The binder covers a mostly helical surface of the medium/long-chain acyl-CoA thioesterase YigI, running from the N-terminal helix across a neighbouring helix to the loop that follows it. The structures and binding effects described here were all computed, and none was measured.

Target sequence: MDMTELGRQVLASQPFSVKLGAELLRLEDGEAELKLPLTRDLLQQHGYAHGGVVSYLADNALTFAGGSALGPDVLTAEFKINYMKGARGEALLARAHTLNSGRRMAVVQCTVYAIQNSGEEVPCAVAQGTIVTRT

Starting nanobody: QVQLVESGGGLVQAGGSLRLSCAASGFTFGNPVDHWYRQAPGKEREWVAAIGYAGSYIHYADSVKGRFTISRDNAKNTVYLQMNSLKPEDTAVYYCNVLIFIGLFNYYEYWGQGTQVTVSS

Backbone model:
Amino acid sequence: MDMTELGRQVLASQPFSVKLGAELLRLEDGEAELKLPLTRDLLQQHGYAHGGVVSYLADNALTFAGGSALGPDVLTAEFKINYMKGARGEALLARAHTLNSGRRMAVVQCTVYAIQNSGEEVPCAVAQGTIVTRT
Amino acid sequence: QVQLVESGGGLVQAGGSLRLSCAASGFTFGNPVDHWYRQAPGKEREWVAAIGYAGSYIHYADSVKGRFTISRDNAKNTVYLQMNSLKPEDTAVYYCNVLIFIGLFNYYEYWGQGTQVTVSS
Repeated sequence: MDMTELGRQVLASQPFSVKLGAELLRLEDGEAELKLPLTRDLLQQHGYAHGGVVSYLADNALTFAGGSALGPDVLTAEFKINYMKGARGEALLARAHTLNSGRRMAVVQCTVYAIQNSGEEVPCAVAQGTIVTRT
Repeated sequence: QVQLVESGGGLVQAGGSLRLSCAASGFTFGNPVDHWYRQAPGKEREWVAAIGYAGSYIHYADSVKGRFTISRDNAKNTVYLQMNSLKPEDTAVYYCNVLIFIGLFNYYEYWGQGTQVTVSS
């Protein structure tokens, strides 16, 4: 079973991710790509994706990316997100890349895009965080 | 302790149908991902289908798509494999497999004892 397929099963085992409808598109050594279709339940009152949904996707993408670099038992220690634009589109796409990894920690960066009807990807948030192994 | 018991195997003519069950006993934690595997005599065990606990993650091997349907009844802690349009090449021992994730990419794995399916031409 390859890394992406294992990651899809991990995602399927996460109740919150299943509830939101997150999909793992790619998981390779230190990199992750997650997609989240924007259903009505994920929107705030003005029709943009709720900021909590944007931050959820960034957080999960950072953790998947960092975990693929560090090993099987990791969690997010912290992250910061900057909401650059209101996220409106058919779906959110989070692309995460490990910037540096050691034995117990990885520094990971993520950009969240809003995918338009045309297929265009519009950056809407950027995040960086620390992923750590459990002791 | 988790135990998996498969049932529903047997002898069936080509074109026929069978429904396999995998009943879990013992307490499980987390939201398992269930699989069916099969092994024909003299061949390697091959993956057949997968289902997540909530039922939204469902996948099939190409060789069975459109003929087999995986489902689950969480109240009975049971996973099913409905096998239609059976072919002689579906003859195998069918195994239930469960992954219970306890961290990112860290999991317990459980296997059943298997149930024989024989499809005669």

Residues are numbered sequentially along each chain, without an antibody numbering scheme. Each step edited the incumbent, the best design up to that point, and was compared with it.

## Step 1: CDR1 and CDR2

V33I+D34T+S56T improved predicted binding and became the incumbent. Binder Val33 had touched only target Gln9, whereas the longer Ile33 also reached Ala12 and Ser13 on that helix. Binder position 34 stayed out of steady contact, position 56 still grazed target Val18, and binder Phe105 gained target Met3. Fuller packing at 33 is a plausible cause, though it was not isolated.

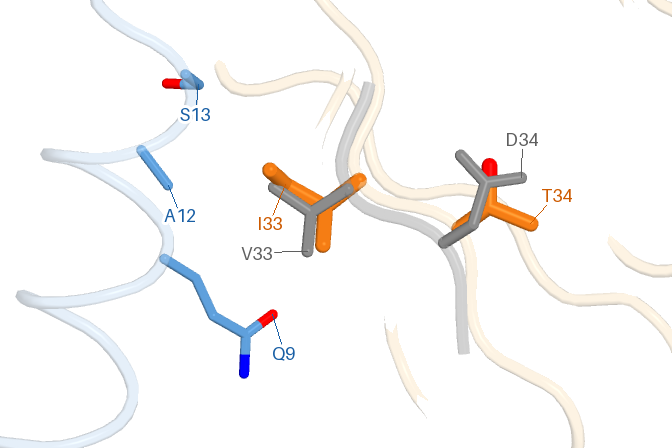
V33I and D34T near target Gln9, Ala12 and Ser13, with old side chains gray, new ones orange and target residues blue. These views use one predicted model apiece and draw its polar contacts as dashes; only those that persist from model to model count as bonds in the text.

## Step 2: CDR1 and CDR3

With N31E+N106L, predicted binding improved, and both edits were carried forward. Binder Glu31 kept target Pro15 but lost Ser13. Binder Asn106 had simply rested against target Pro72; Leu106 added a backbone hydrogen bond to it and packed against Asp73 too. Binder Tyr107 also met target Leu6. A better-seated CDR3 may account for the gain.

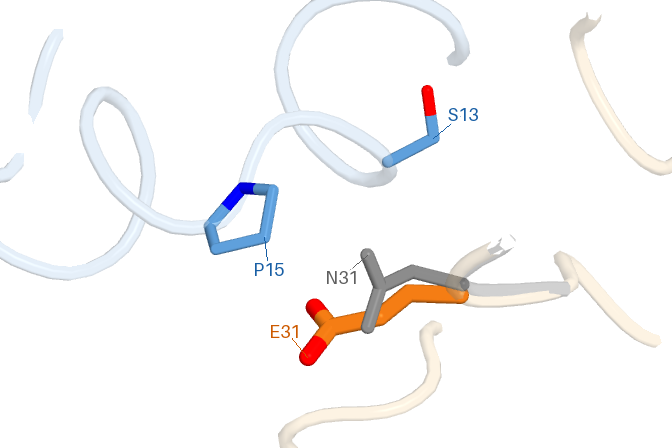
N31E beside target Ser13 and Pro15.

## Step 3: Positions 31, 33 and 104

E31N+I33V+L104F reduced predicted binding, so the incumbent stayed. Binder Phe104 retained the leucine's contacts with target Thr63, Phe64, Val74 and the Pro72 backbone, and added Val10. Binder Asn31 still touched target Pro15. Binder Val33 and Tyr57 lost target Gln9, although Leu99 picked it up. The two reversions could be as responsible as the larger ring.

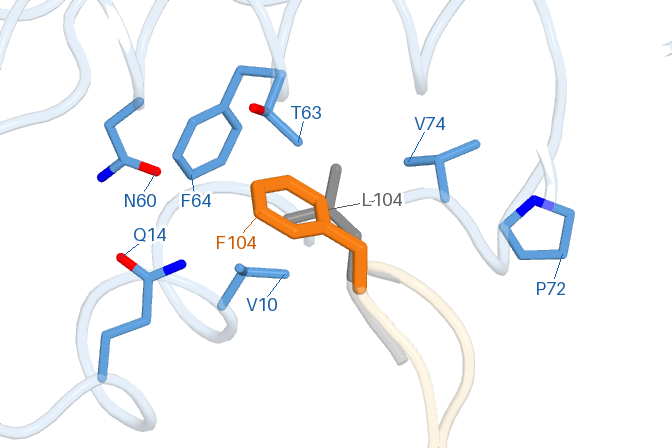
L104F among target Val10, Thr63, Phe64, Pro72 and Val74.

## Step 4: Position 104

L104I alone sharply reduced predicted binding and was dropped. Isoleucine touched the same hydrophobic patch of target Thr63, Phe64 and Val74, yet binder residues 104, 105 and 106 all lost their backbone hydrogen bonds to target Pro72. Its different shape apparently shifted the loop, a cost that equal hydrophobicity could not offset.

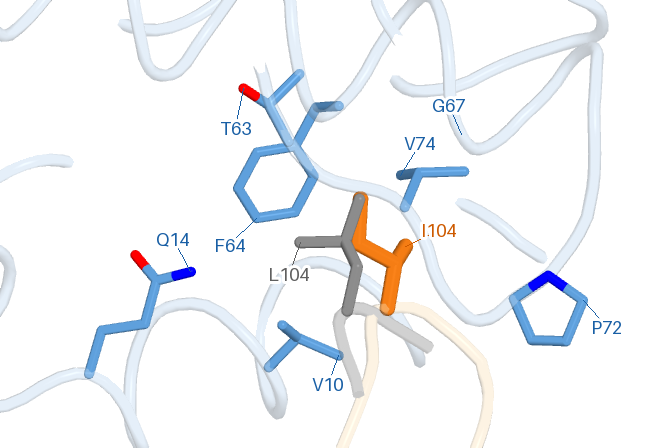
L104I near target Thr63, Phe64, Pro72 and Val74.

## Step 5: Positions 57, 104 and 105

Predicted binding was greatly reduced by Y57L+L104Q+F105V, which was discarded. No reliable docked structure emerged. In the incumbent, binder Tyr57 hydrogen-bonded to target Glu5 and lay against Arg8, Gln9 and Ala12. Binder Phe105 sat among target Met3, Leu6, Val10, Leu27, Phe64, Gly67 and Pro72. Removing both rings while making 104 polar probably sacrificed too much packing.

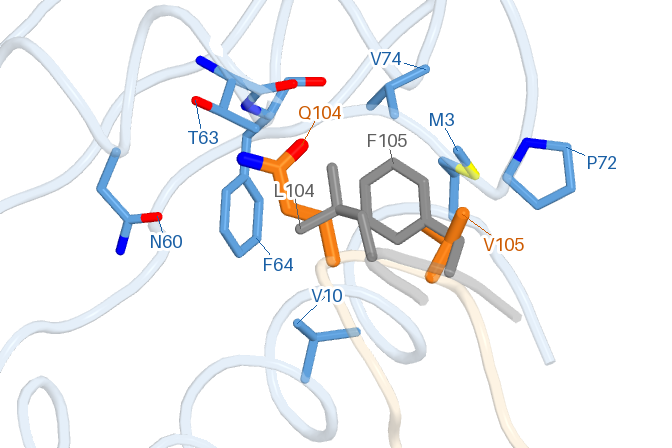
F105V and L104Q, laid onto the earlier design's pose, near target Met3, Val10, Thr63, Phe64, Pro72 and Val74.

## Step 6: Position 106

L106Y brought a large reduction in predicted binding, and leucine was retained. Where binder Leu106 had packed against target Pro72 and Asp73, tyrosine only skimmed them and Arg134. Binder residues 105 and 106 lost their backbone bonds to target Pro72, and CDR3 lost Met3 and the Tyr107 contact with target Leu6. The ring seems too bulky to let the loop settle.

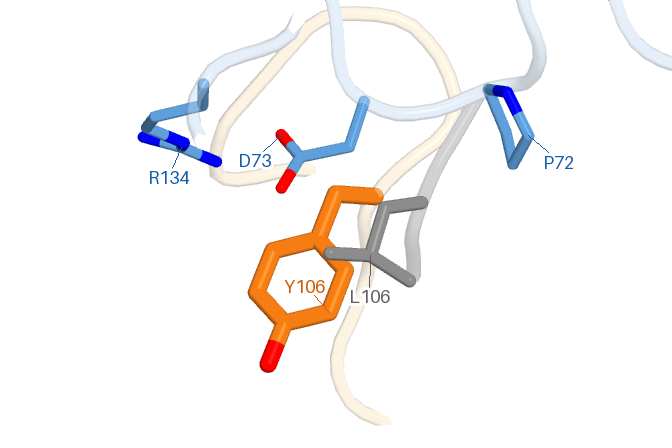
L106Y beside target Pro72, Asp73 and Arg134.

## Step 7: Position 107

Y107F left predicted binding essentially unchanged and was not adopted. Either binder ring packed against target Leu6, suggesting that the hydroxyl contributes little here.

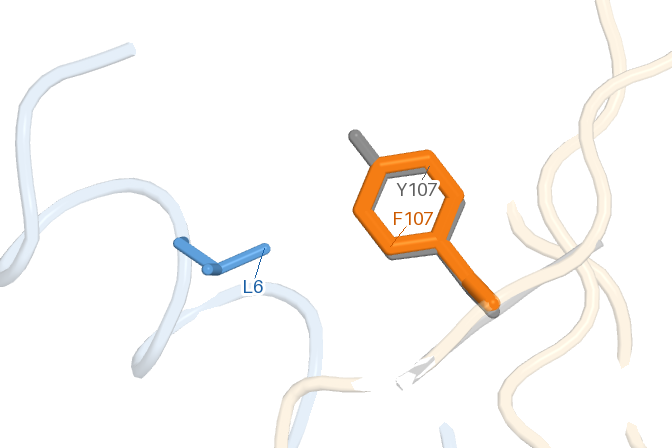
Y107F next to target Leu6.

## Step 8: Positions 57 and 105

Under Y57R+F105I, predicted binding was heavily reduced, and the incumbent stood. The variant could not be placed with confidence. Arginine might have paired with target Glu5 but would also have approached Arg8, while isoleucine would fill less of the hydrophobic site around target Leu6 and Phe64. Neither explanation was tested separately.

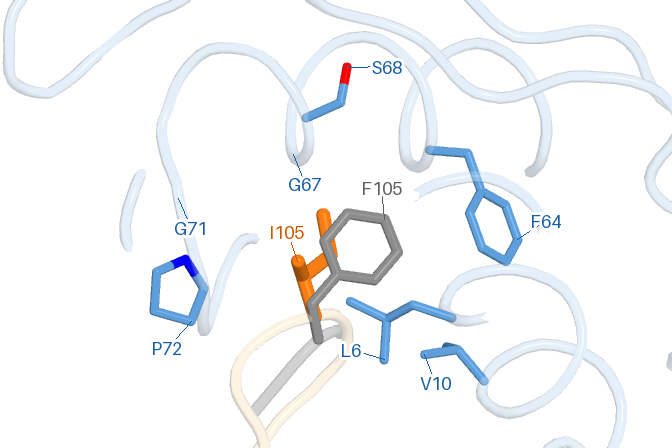
F105I among target Leu6, Val10, Phe64, Gly67 and Pro72.

## Step 9: Positions 54, 101 and 104

A54P+F101Y+L104I strongly reduced predicted binding and was set aside. Its placement on the target was uncertain. Binder Ala54 had only brushed target Val18, while Phe101 had packed along target Leu6, Gln9, Val10 and Ser13. Because L104I was damaging by itself, this step says little about the other edits.

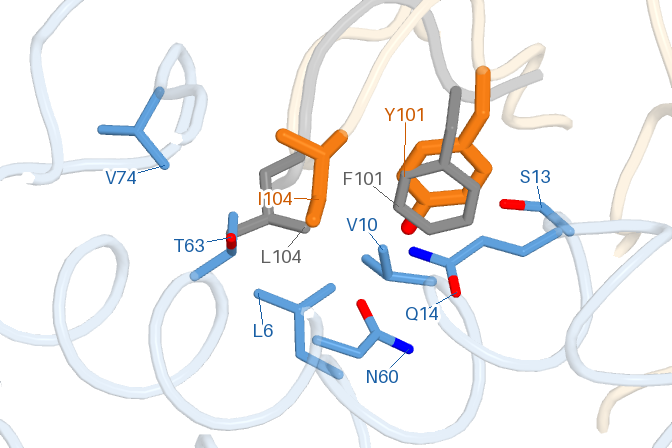
L104I and F101Y near target Leu6, Val10, Ser13, Thr63 and Val74.

## Step 10: Positions 33, 56 and 57

For I33S+T56W+Y57Q, predicted binding was much reduced, and nothing was kept. Binder Ser33 scarcely reached target Ala12, and Trp56 only grazed Val18 and Lys19. Binder Gln57 touched target Val18 in place of the tyrosine's helix contacts, and binder His35 lost its hydrogen bond to target Gln9. New contacts from binder Tyr53 and Leu99 apparently could not make up for this looser hold on the helix.

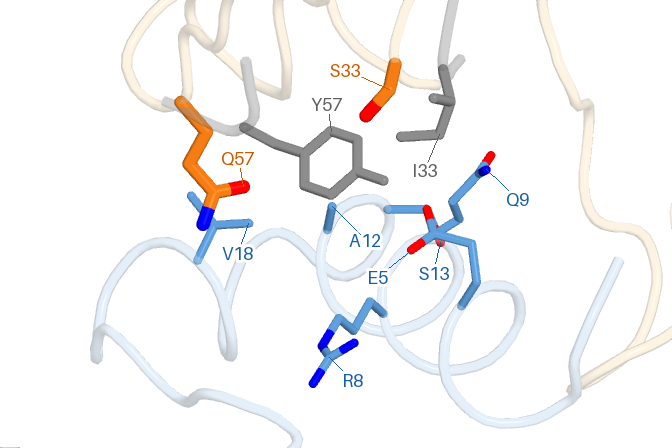
Y57Q and I33S along target Glu5, Arg8, Gln9, Ala12, Ser13 and Val18.

## Step 11: Positions 33, 56 and 104

I33P+T56H+L104T left predicted binding about the same, so the incumbent remained. Binder Pro33 touched only target Ala12, and His56 made no lasting contact. Binder Thr104 gave up target Thr63 and Phe64 but kept Val74 and the Pro72 backbone bond, adding hydrogen bonds to Asp73 and the Val74 backbone. These may have compensated for lost packing. Threonine branches like isoleucine, so branching alone is unlikely to explain step 4.

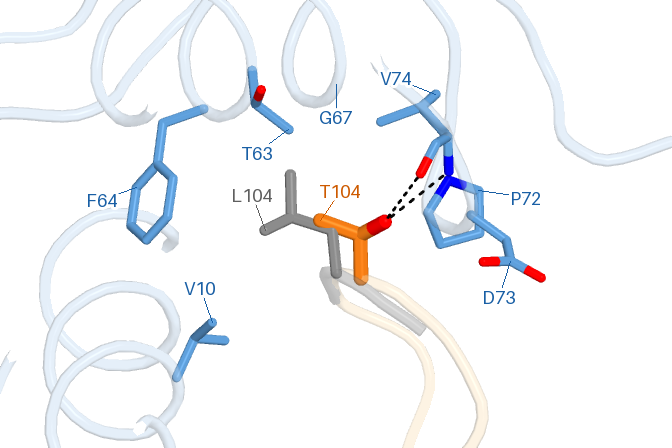
L104T near target Thr63, Phe64, Pro72, Asp73 and Val74.

## Step 12: Positions 33 and 103

I33M+G103E reduced predicted binding substantially and went no further. Binder Met33 kept only target Gln9. Replacing the lightly touching binder Gly103 with glutamate made a salt bridge to target Arg134, but put like charges together at Asp73. Binder Leu104 and Leu106 lost their backbone bonds to target Pro72. Repulsion or the loss of glycine's flexibility may have displaced the loop, though Met33 could share the blame.

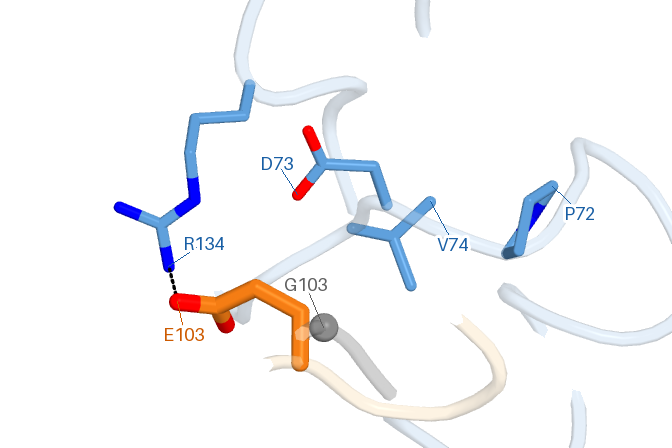
G103E beside target Pro72, Asp73, Val74 and Arg134.

## Step 13: Position 108

Y108E improved predicted binding and became the incumbent. Neither tyrosine nor glutamate at this CDR3 position touched the target consistently, so the contacts do not explain the gain.

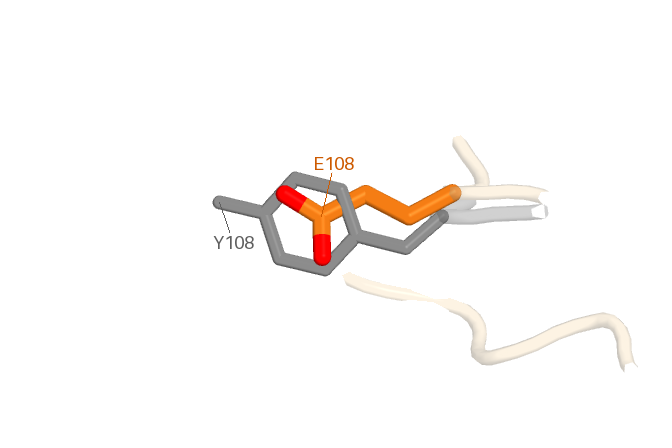
Y108E, with no target residue close enough to be drawn.

## Step 14: Position 33

After I33W, predicted binding was steeply reduced, and isoleucine stayed. Binder Trp33 still packed against target Gln9 and Ala12 and now hydrogen-bonded to Ser13. However, binder Glu31 lost target Pro15, and binder Phe101 lost target Ser13. The indole probably crowded its neighbours off the surface.

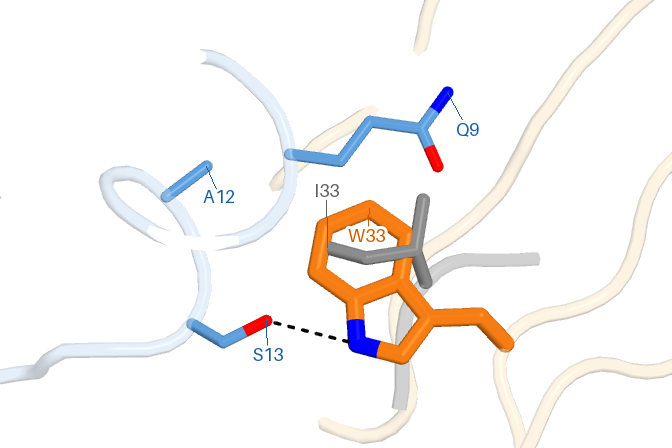
I33W against target Gln9, Ala12 and Ser13.

## Step 15: Positions 105 and 107

F105V+Y107L reduced predicted binding by a wide margin and was not retained. No dependable binding geometry was obtained. Both edits removed binder rings that had packed against target Leu6. Every variant lacking Phe105 lost a reliable placement, which points to that residue, although it was never edited alone.

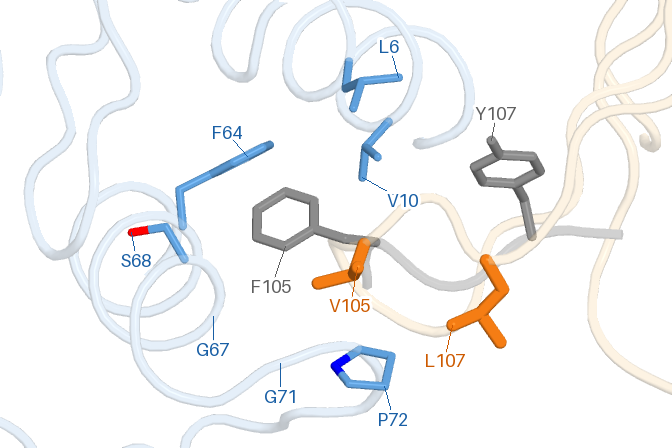
F105V and Y107L near target Leu6, Val10, Phe64, Gly67 and Pro72.

## The resulting design

The best design came from step 13 and carried N31E+V33I+D34T+S56T+N106L+Y108E. Its predicted binding was greatly improved over the start. Its interface was modelled with confidence and included a hydrogen bond from the backbone of binder Ile102 to target Arg134.

Final nanobody: QVQLVESGGGLVQAGGSLRLSCAASGFTFGEPITHWYRQAPGKEREWVAAIGYAGTYIHYADSVKGRFTISRDNAKNTVYLQMNSLKPEDTAVYYCNVLIFIGLFLYEEYWGQGTQVTVSS

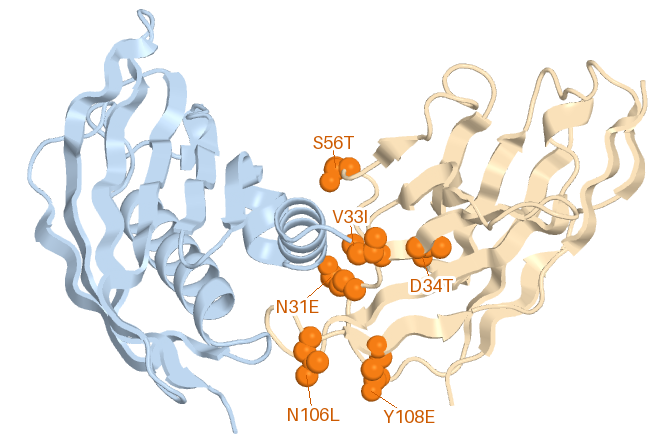
The final complex, with the target pale blue, the binder pale orange and side chains that differ from the start as orange spheres.

## What the target wants

The predictions favor a CDR3 whose backbone at positions 104 to 106 hydrogen-bonds to target Pro72, with Phe105 filling the hydrophobic site around target Leu6, Val10 and Phe64. Leucine suits binder positions 104 and 106, though threonine at 104 was tolerated in combination. Glycine is the safer choice at 103.

Along the target's N-terminal helix, they favor keeping binder Phe101, a medium-sized hydrophobic residue such as isoleucine at 33, His35 bonded to target Gln9, and Tyr57 bonded to target Glu5. Either tyrosine or phenylalanine serves at binder position 107, and glutamate is favored at 108 for reasons unknown.

They argue against tryptophan at binder position 33, isoleucine at 104 and tyrosine at 106. Less firmly, since these edits came in combinations, they argue against an acid at 103 and replacing the rings at 57 or 105. A new hydrogen bond or salt bridge did not help when neighbouring contacts were lost with it.